# Mutating a nanobody against an ABM domain-containing protein

The target is an ABM domain-containing protein from the fungal family Dacrymycetaceae. The site spans a helical surface and the neighboring strands and loops, mixing charged side chains with nonpolar ones.

Target sequence: MSDPNDKRFVVLATLHVNPAKVEAFEKIFRPFVASNRQEPGSIKFDVIVTPDKSEWHMFEVYRDEEAFEAHCDTLHHTEFHRIARDEKDPLFTKPPRVRLDYKIMSGLQLS

Starting nanobody (VHH): QVQLQESGGGLVQAGGSLRLSCAASGNISLKYTAGWYRQAPGKEREFVAAIILRDIAYYADSVKGRFTISRDNAKNTVYLQMNSLKPEDTAVYYCASDGEEYWGQGTQVTVSS

Predicted starting complex, target first:
Amino acid sequence: MSDPNDKRFVVLATLHVNPAKVEAFEKIFRPFVASNRQEPGSIKFDVIVTPDKSEWHMFEVYRDEEAFEAHCDTLHHTEFHRIARDEKDPLFTKPPRVRLDYKIMSGLQLS
Amino acid sequence: QVQLQESGGGLVQAGGSLRLSCAASGNISLKYTAGWYRQAPGKEREFVAAIILRDIAYYADSVKGRFTISRDNAKNTVYLQMNSLKPEDTAVYYCASDGEEYWGQGTQVTVSS
Repeated sequence: MSDPNDKRFVVLATLHVNPAKVEAFEKIFRPFVASNRQEPGSIKFDVIVTPDKSEWHMFEVYRDEEAFEAHCDTLHHTEFHRIARDEKDPLFTKPPRVRLDYKIMSGLQLS
Repeated sequence: QVQLQESGGGLVQAGGSLRLSCAASGNISLKYTAGWYRQAPGKEREFVAAIILRDIAYYADSVKGRFTISRDNAKNTVYLQMNSLKPEDTAVYYCASDGEEYWGQGTQVTVSS
């Protein structure tokens, strides 16, 4: 049974980056991650990537669902997605995959 | 038991329009992510459109400019407005939620030339 007092909101996201666009993607993604980590409700934003840099996986943790909603409304979130979706120069080969509502299990996380 | 229900399919003349609906019930929410896929006979299921956080929308190249995905969170429902339909749009259309974990039964769209 999950802890009813643990309101942390977990997101697992995958971005499918066009290999020819990795440099352009990183140019906007690194500031986006930095800005996310400065949000009051952001607890963790960890990124791993496939060796060919075509799949970027994020493990994101927010204080609660309201904090995640606030993240979605930030200028840096809106601007990142506007640039990545530019029809003349799209950065993604597929839509982002976003999975939500996961649980953090006590004692099974890296410190 | 299926928790996503597609509706709105049917037979339509080329150049016509249809609006598909996908209603979720139970514990499935379409608030954050949902998508439309289609499968023609003898072909693999293919991506059509997705709507993610804050109504950010993505489309397959074959439907851009003709199809529009939208969502009504109060009704827990996602829509696909299909305009300027072509015979090659003929397929069973499926709704999928939340990272493609849940799928509906599909609704048939047939476009006659």

Each effect rests on a model's rating of a predicted interface, so both structures and outcomes are computed, not measured. Numbering is sequential along each chain and follows no antibody scheme. Every round mutates the current lead, the best design so far, beginning with the starting nanobody.

## Round 1: p.Tyr32Arg/p.Ala57Leu

Applied to the current lead, p.Tyr32Arg/p.Ala57Leu is predicted to disfavor binding. In CDR1, Tyr32 hydrogen-bonds to target Glu65 and Glu69 and rests against Phe68 and Leu100. Arginine pairs with both glutamates but loses Phe68, and binder Lys31 gives up its own salt bridges to them, so the added charge may merely displace an existing one. In CDR2, Leu57 keeps alanine's backbone hydrogen bond to target Arg85. The lead is unchanged.

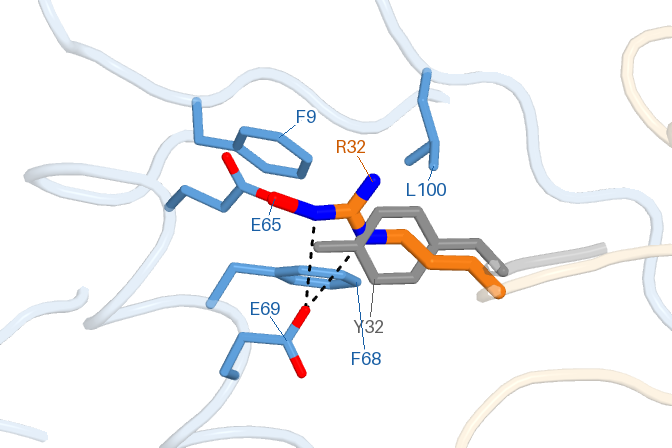
Position 32 in p.Tyr32Arg, with the old side chain gray, the new one orange, and target Phe9, Glu65, Phe68, Glu69 and Leu100 blue. Dashes in these pictures mark polar contacts in a single prediction; only those that persist from model to model count as bonds in the text.

## Round 2: p.Tyr32Ile/p.Gly99Trp

When p.Tyr32Ile/p.Gly99Trp is introduced, predicted binding is greatly weakened. The model cannot place this variant reliably. Isoleucine lacks tyrosine's hydrogen-bonding hydroxyl, and tryptophan adds bulk where CDR3's Gly99 makes a backbone hydrogen bond to target Arg97. Either could be responsible, and both are discarded.

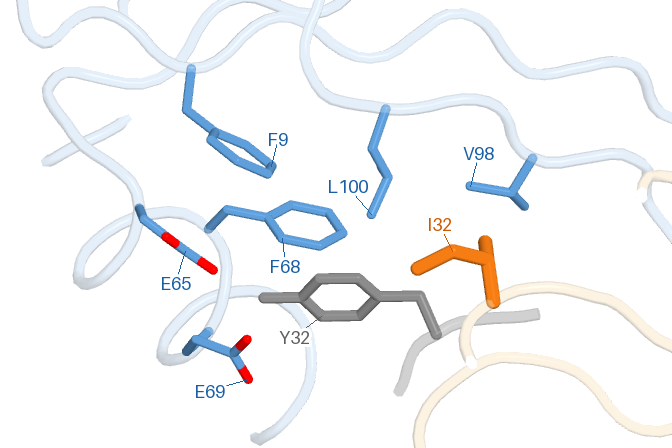
The p.Tyr32Ile site with target Glu65, Phe68, Glu69 and Leu100.

## Round 3: p.Tyr32Asp/p.Ile56Asn

The p.Tyr32Asp/p.Ile56Asn variant is expected to bind worse. Asp32 retains only the contact with target Leu100 and brings negative charge toward an acidic patch. In CDR2, Asn56 trades isoleucine's packing against target His81 and Arg85 for a hydrogen bond to Arg85. Lost nonpolar contact at either position may contribute, and the lead stands.

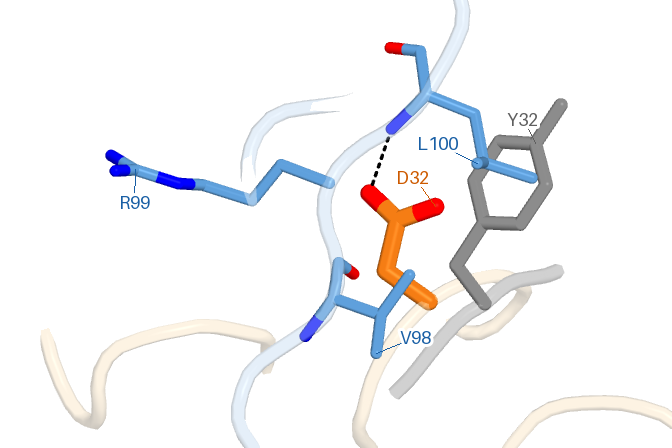
The p.Tyr32Asp site with target Val98, Arg99 and Leu100, the old binder superimposed on the new pose.

## Round 4: p.Ala50Phe

The binder bearing p.Ala50Phe is modelled to engage the target less tightly than the current lead. Alanine in CDR2 already touches target Pro95, and the larger ring finds no further partner. Crowding is possible, though the contacts do not explain the decline. Ala50 stays.

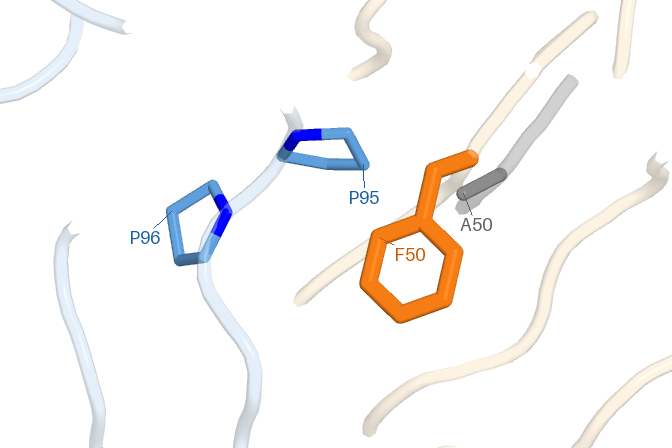
The p.Ala50Phe site with target Pro95 and Pro96.

## Round 5: p.Tyr32Glu

For p.Tyr32Glu, the prediction is reduced binding. Glutamate reaches target Leu100 and its backbone but abandons Glu65, Phe68 and Glu69, and binder Lys31 again loses its salt bridges. With just one mutation involved, this suggests that an acid is a poor substitute for tyrosine beside the target's glutamates. Tyr32 is kept.

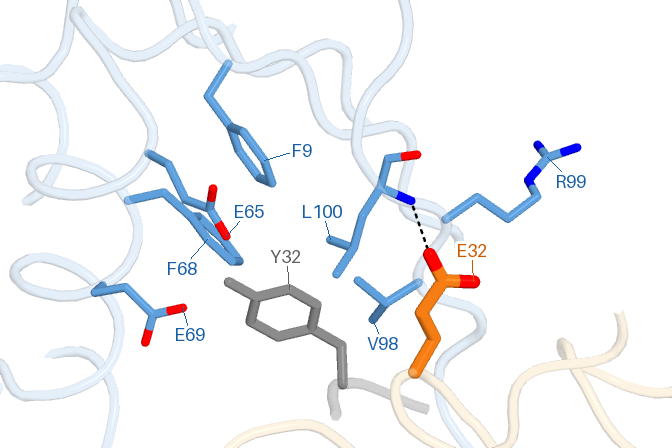
The p.Tyr32Glu site with target Glu65, Phe68, Glu69 and Leu100.

## Round 6: p.Tyr32Glu/p.Arg54Asn

Applied to the current lead, p.Tyr32Glu/p.Arg54Asn strongly disfavors predicted binding. No dependable pose emerges. In the lead, Arg54 of CDR2 forms salt bridges with target Glu69 and Asp73, hydrogen-bonds to the Glu69 backbone and lies against Cys72. The drop exceeds that from Glu32 alone, suggesting that short, neutral asparagine adds to the damage. The pair is dropped.

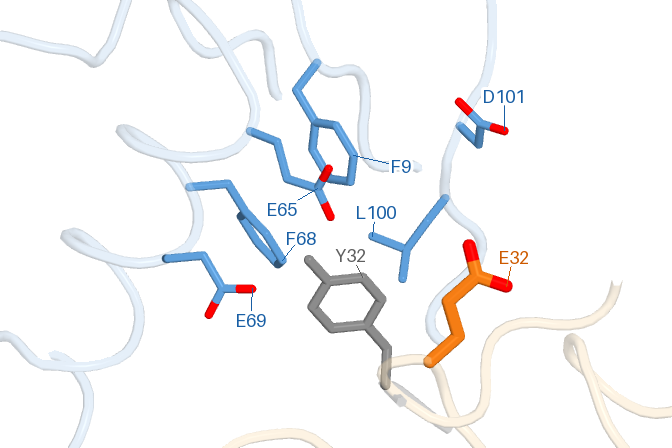
The p.Tyr32Glu site with target Glu65, Phe68, Glu69 and Leu100, the variant superimposed on the earlier design's pose.

## Round 7: p.Arg54Tyr/p.Tyr58Asp

With p.Arg54Tyr/p.Tyr58Asp introduced, computed binding is much weaker. The binder's position is uncertain, so only the old contacts offer clues. Tyr54 cannot form arginine's salt bridges, while Asp58 removes a CDR2 ring that covers target Arg85, Phe92, Pro95 and Pro96. Their effects cannot be separated, and neither is retained.

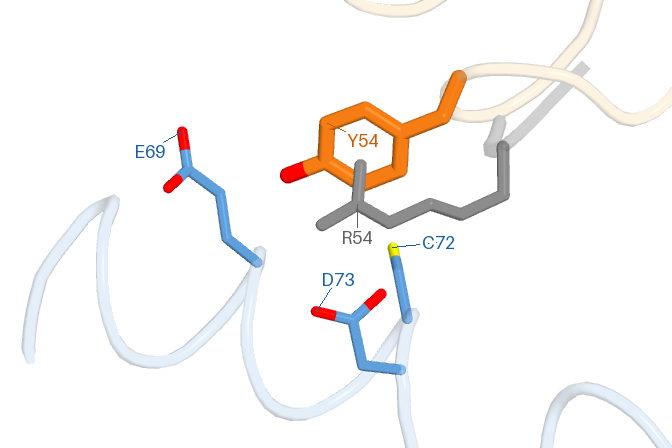
The p.Arg54Tyr site with target Glu69, Cys72 and Asp73.

## Round 8: p.Tyr32Lys/p.Arg54Met

The p.Tyr32Lys/p.Arg54Met variant is predicted to bind far worse. It too lacks a trustworthy pose. Adding positive charge at binder position 32 apparently cannot offset losing both the ring there and the charge at 54. The lead holds.

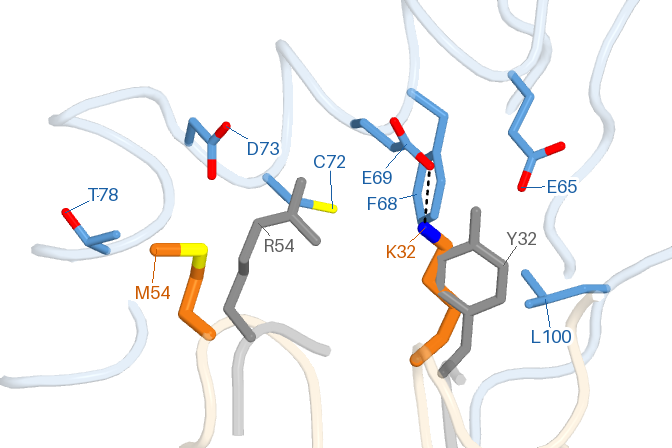
The p.Tyr32Lys/p.Arg54Met sites with target Glu65, Phe68, Glu69, Cys72 and Asp73.

## Round 9: p.Arg54Gly

The binder bearing p.Arg54Gly is expected to engage less tightly than the current lead. Glycine only grazes target Cys72, and this position's links to Glu69 and Asp73 disappear. The single mutation supports the value of a long, positive side chain here, so Arg54 remains.

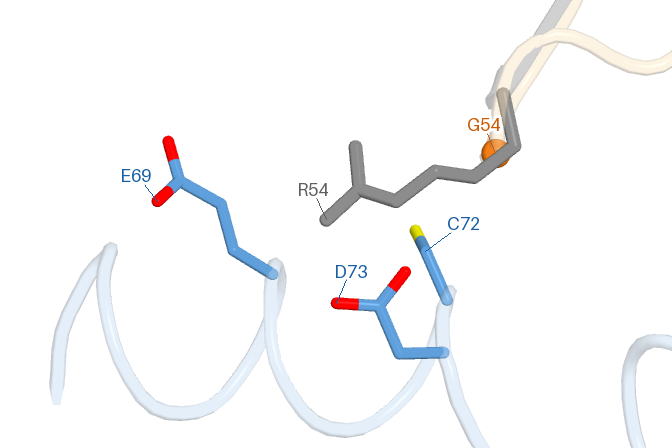
The p.Arg54Gly site with target Glu69, Cys72 and Asp73.

## Round 10: p.Gly99Leu

For p.Gly99Leu, the prediction is enhanced binding. Leucine gives up the backbone hydrogen bond to target Arg97 and merely brushes Pro95, Pro96 and Arg97, while binder Arg54 gains packing against target Glu69. These modest changes do not clearly explain the gain. The variant becomes the current lead.

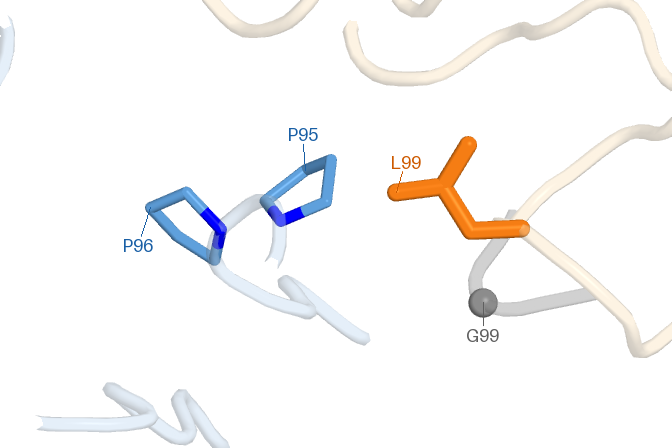
The p.Gly99Leu site with target Pro95 and Pro96, the old binder superimposed on the new pose.

## Round 11: p.Tyr32Lys/p.Ile56Thr

Applied to the current lead, p.Tyr32Lys/p.Ile56Thr is computed to disfavor binding heavily. The model settles on no reliable arrangement. Lysine removes the ring beside target Phe68, and threonine offers less nonpolar surface to target His81 and Arg85. Both may matter, and neither goes forward.

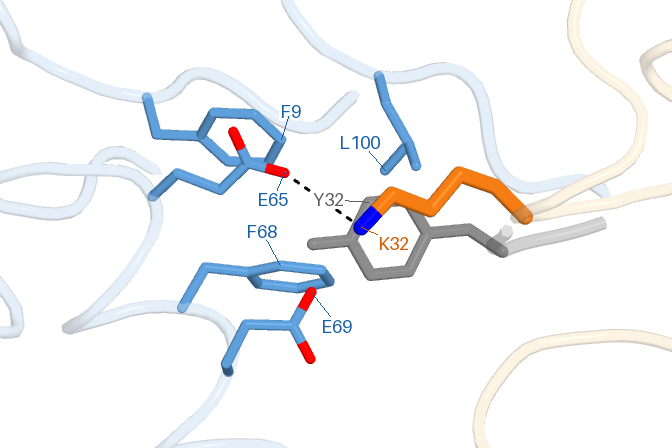
The p.Tyr32Lys site with target Glu65, Phe68, Glu69 and Leu100.

## Round 12: p.Tyr32Arg/p.Ala57Trp

When p.Tyr32Arg/p.Ala57Trp is introduced, predicted binding falls sharply. As in round 1, Arg32 takes over target Glu65 and Glu69 from binder Lys31 and misses Phe68. Trp57 adds packing against target Arg85, but binder Ala50 loses target Pro95. The added contacts seem not to repay the losses, and the pair is set aside.

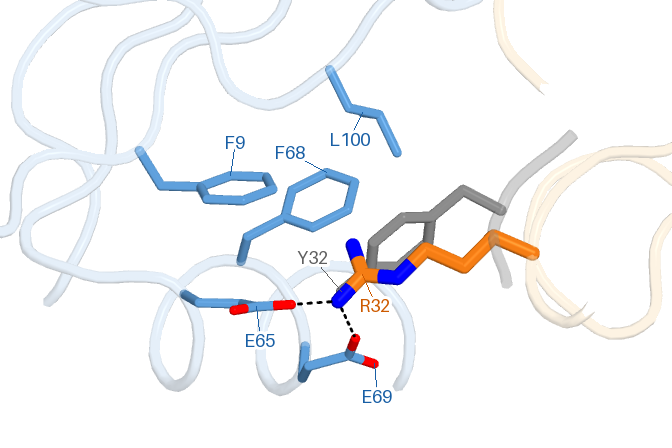
The p.Tyr32Arg site with target Glu65, Phe68, Glu69 and Leu100.

## Round 13: p.Ala57Leu/p.Glu101Arg

The p.Ala57Leu/p.Glu101Arg variant is predicted to bind better. Leu57 preserves the backbone bond to target Arg85. In CDR3, Glu101 forms salt bridges with target Arg97 and Arg99; arginine instead lies against target Arg99 and Tyr102 and hydrogen-bonds to the Leu100 backbone. The backbones of binder Asp98 and Leu99 also gain hydrogen bonds to target Arg99.

A repositioned CDR3 may outweigh the lost charge pairs, but neither mutation is tested alone. Both enter the current lead.

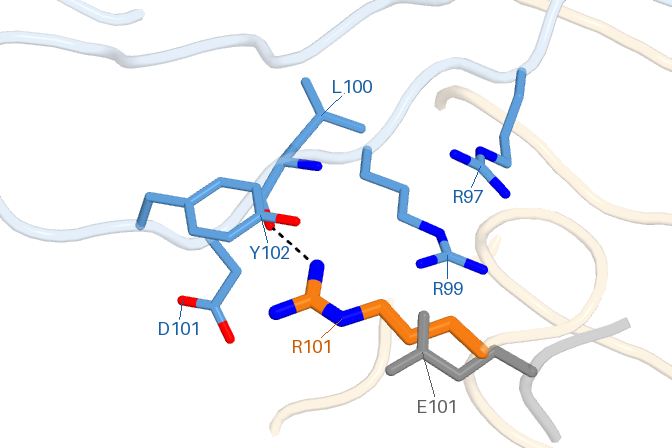
The p.Glu101Arg site with target Arg97, Arg99, Leu100, Asp101 and Tyr102.

## Round 14: p.Arg54His/p.Tyr58Ile

The binder bearing p.Arg54His/p.Tyr58Ile is modelled to engage far less tightly than the current lead. His54 still reaches target Glu69 and Asp73, but through hydrogen bonds in place of salt bridges. Ile58 keeps target Pro95 while losing Arg85 and Pro96. Weaker charge pairing and reduced coverage probably combine, and the lead is unchanged.

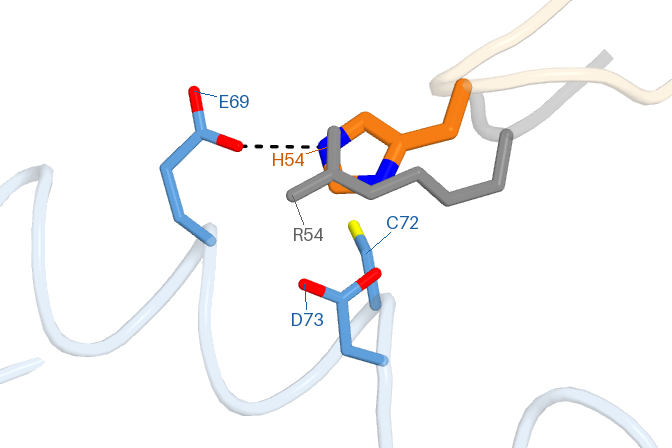
The p.Arg54His site with target Glu69, Cys72 and Asp73.

## Round 15: p.Leu99Gly

For p.Leu99Gly, the prediction is enhanced binding. The restored glycine keeps the backbone bond to target Arg99 and adds a backbone-to-backbone bond with Val98. Binder Asp98 and Arg101 now hydrogen-bond to the backbone of target Asp101, though Arg101 loses its bond to Leu100 and sits near the like-charged target Arg99.

Glycine may let the shifted loop settle against the target's strand. Since leucine wins in round 10, the preference appears to depend on the other mutations present. This variant becomes the current lead.

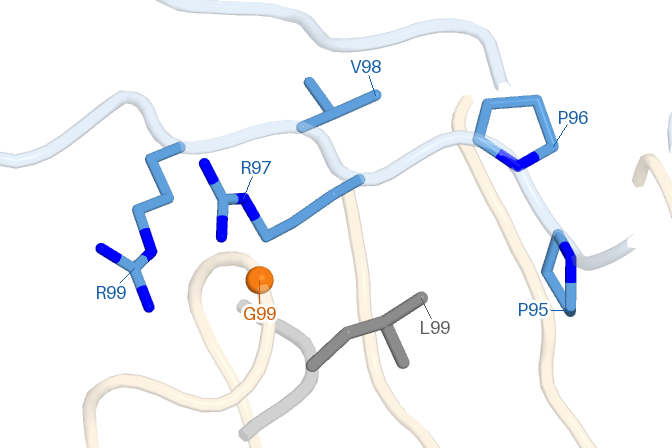
The p.Leu99Gly site with target Arg97, Val98 and Arg99.

## Round 16: p.Gly99Gln/p.Arg101His

Applied to the current lead, p.Gly99Gln/p.Arg101His is expected to disfavor binding. Gln99 rests against target Arg97 and Val98 but loses the backbone pairing with Val98. His101 touches target Arg99 and lets go of target Asp101 and Tyr102, while binder Asp98 and Tyr102 lose their hydrogen bonds to target Asp101. Either mutation could loosen this network, and neither is kept.

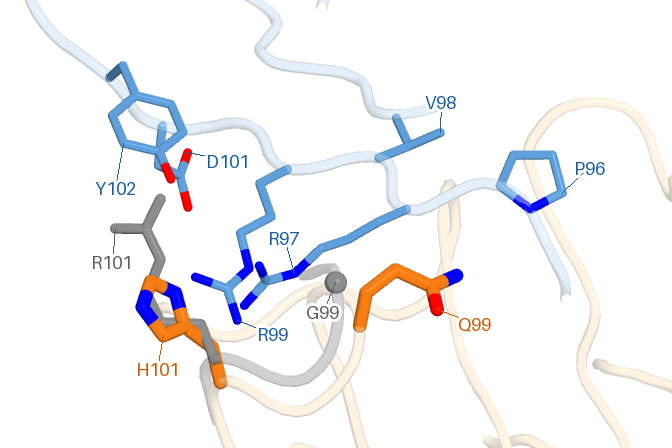
The p.Gly99Gln/p.Arg101His sites with target Arg97, Val98, Arg99, Asp101 and Tyr102.

## The best design

The round 15 design is the overall best, differing from the start only by p.Ala57Leu/p.Glu101Arg. Its predicted binding is far better, and its interface is modelled with confidence.

Final sequence: QVQLQESGGGLVQAGGSLRLSCAASGNISLKYTAGWYRQAPGKEREFVAAIILRDILYYADSVKGRFTISRDNAKNTVYLQMNSLKPEDTAVYYCASDGERYWGQGTQVTVSS

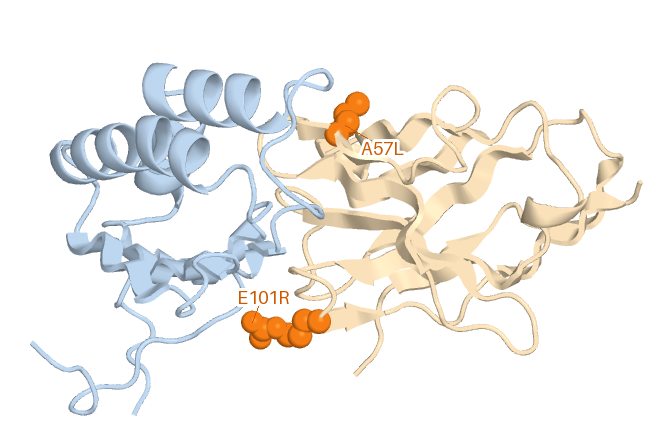
The final complex, with the target pale blue, the binder pale orange, and side chains that differ from the start as orange spheres.

## What this target wants

Along the target's acidic helix, the predictions favor binder Tyr32, which combines packing on Phe68 and Leu100 with hydrogen bonds to Glu65 and Glu69. Binder Lys31 and Arg54 supply the positive charge, the latter bridging to target Glu69 and Asp73. Every variant replacing Tyr32 or Arg54 fares worse, though most carry a second mutation.

Near target His81, Arg85, Pro95 and Pro96, the predictions favor a small Ala50 and, on evidence from paired mutations only, nonpolar Ile56 and aromatic Tyr58. Leu57 and Arg101 are favored together, and in their company Gly99 allows backbone pairing with target Val98 while CDR3 reaches target Asp101 and Tyr102.

The predictions argue against charged residues at binder position 32, neutral ones at 54 and a bulky ring at 50. They also favor rechecking earlier gains, because the better residue at position 99 changes with the rest of the design.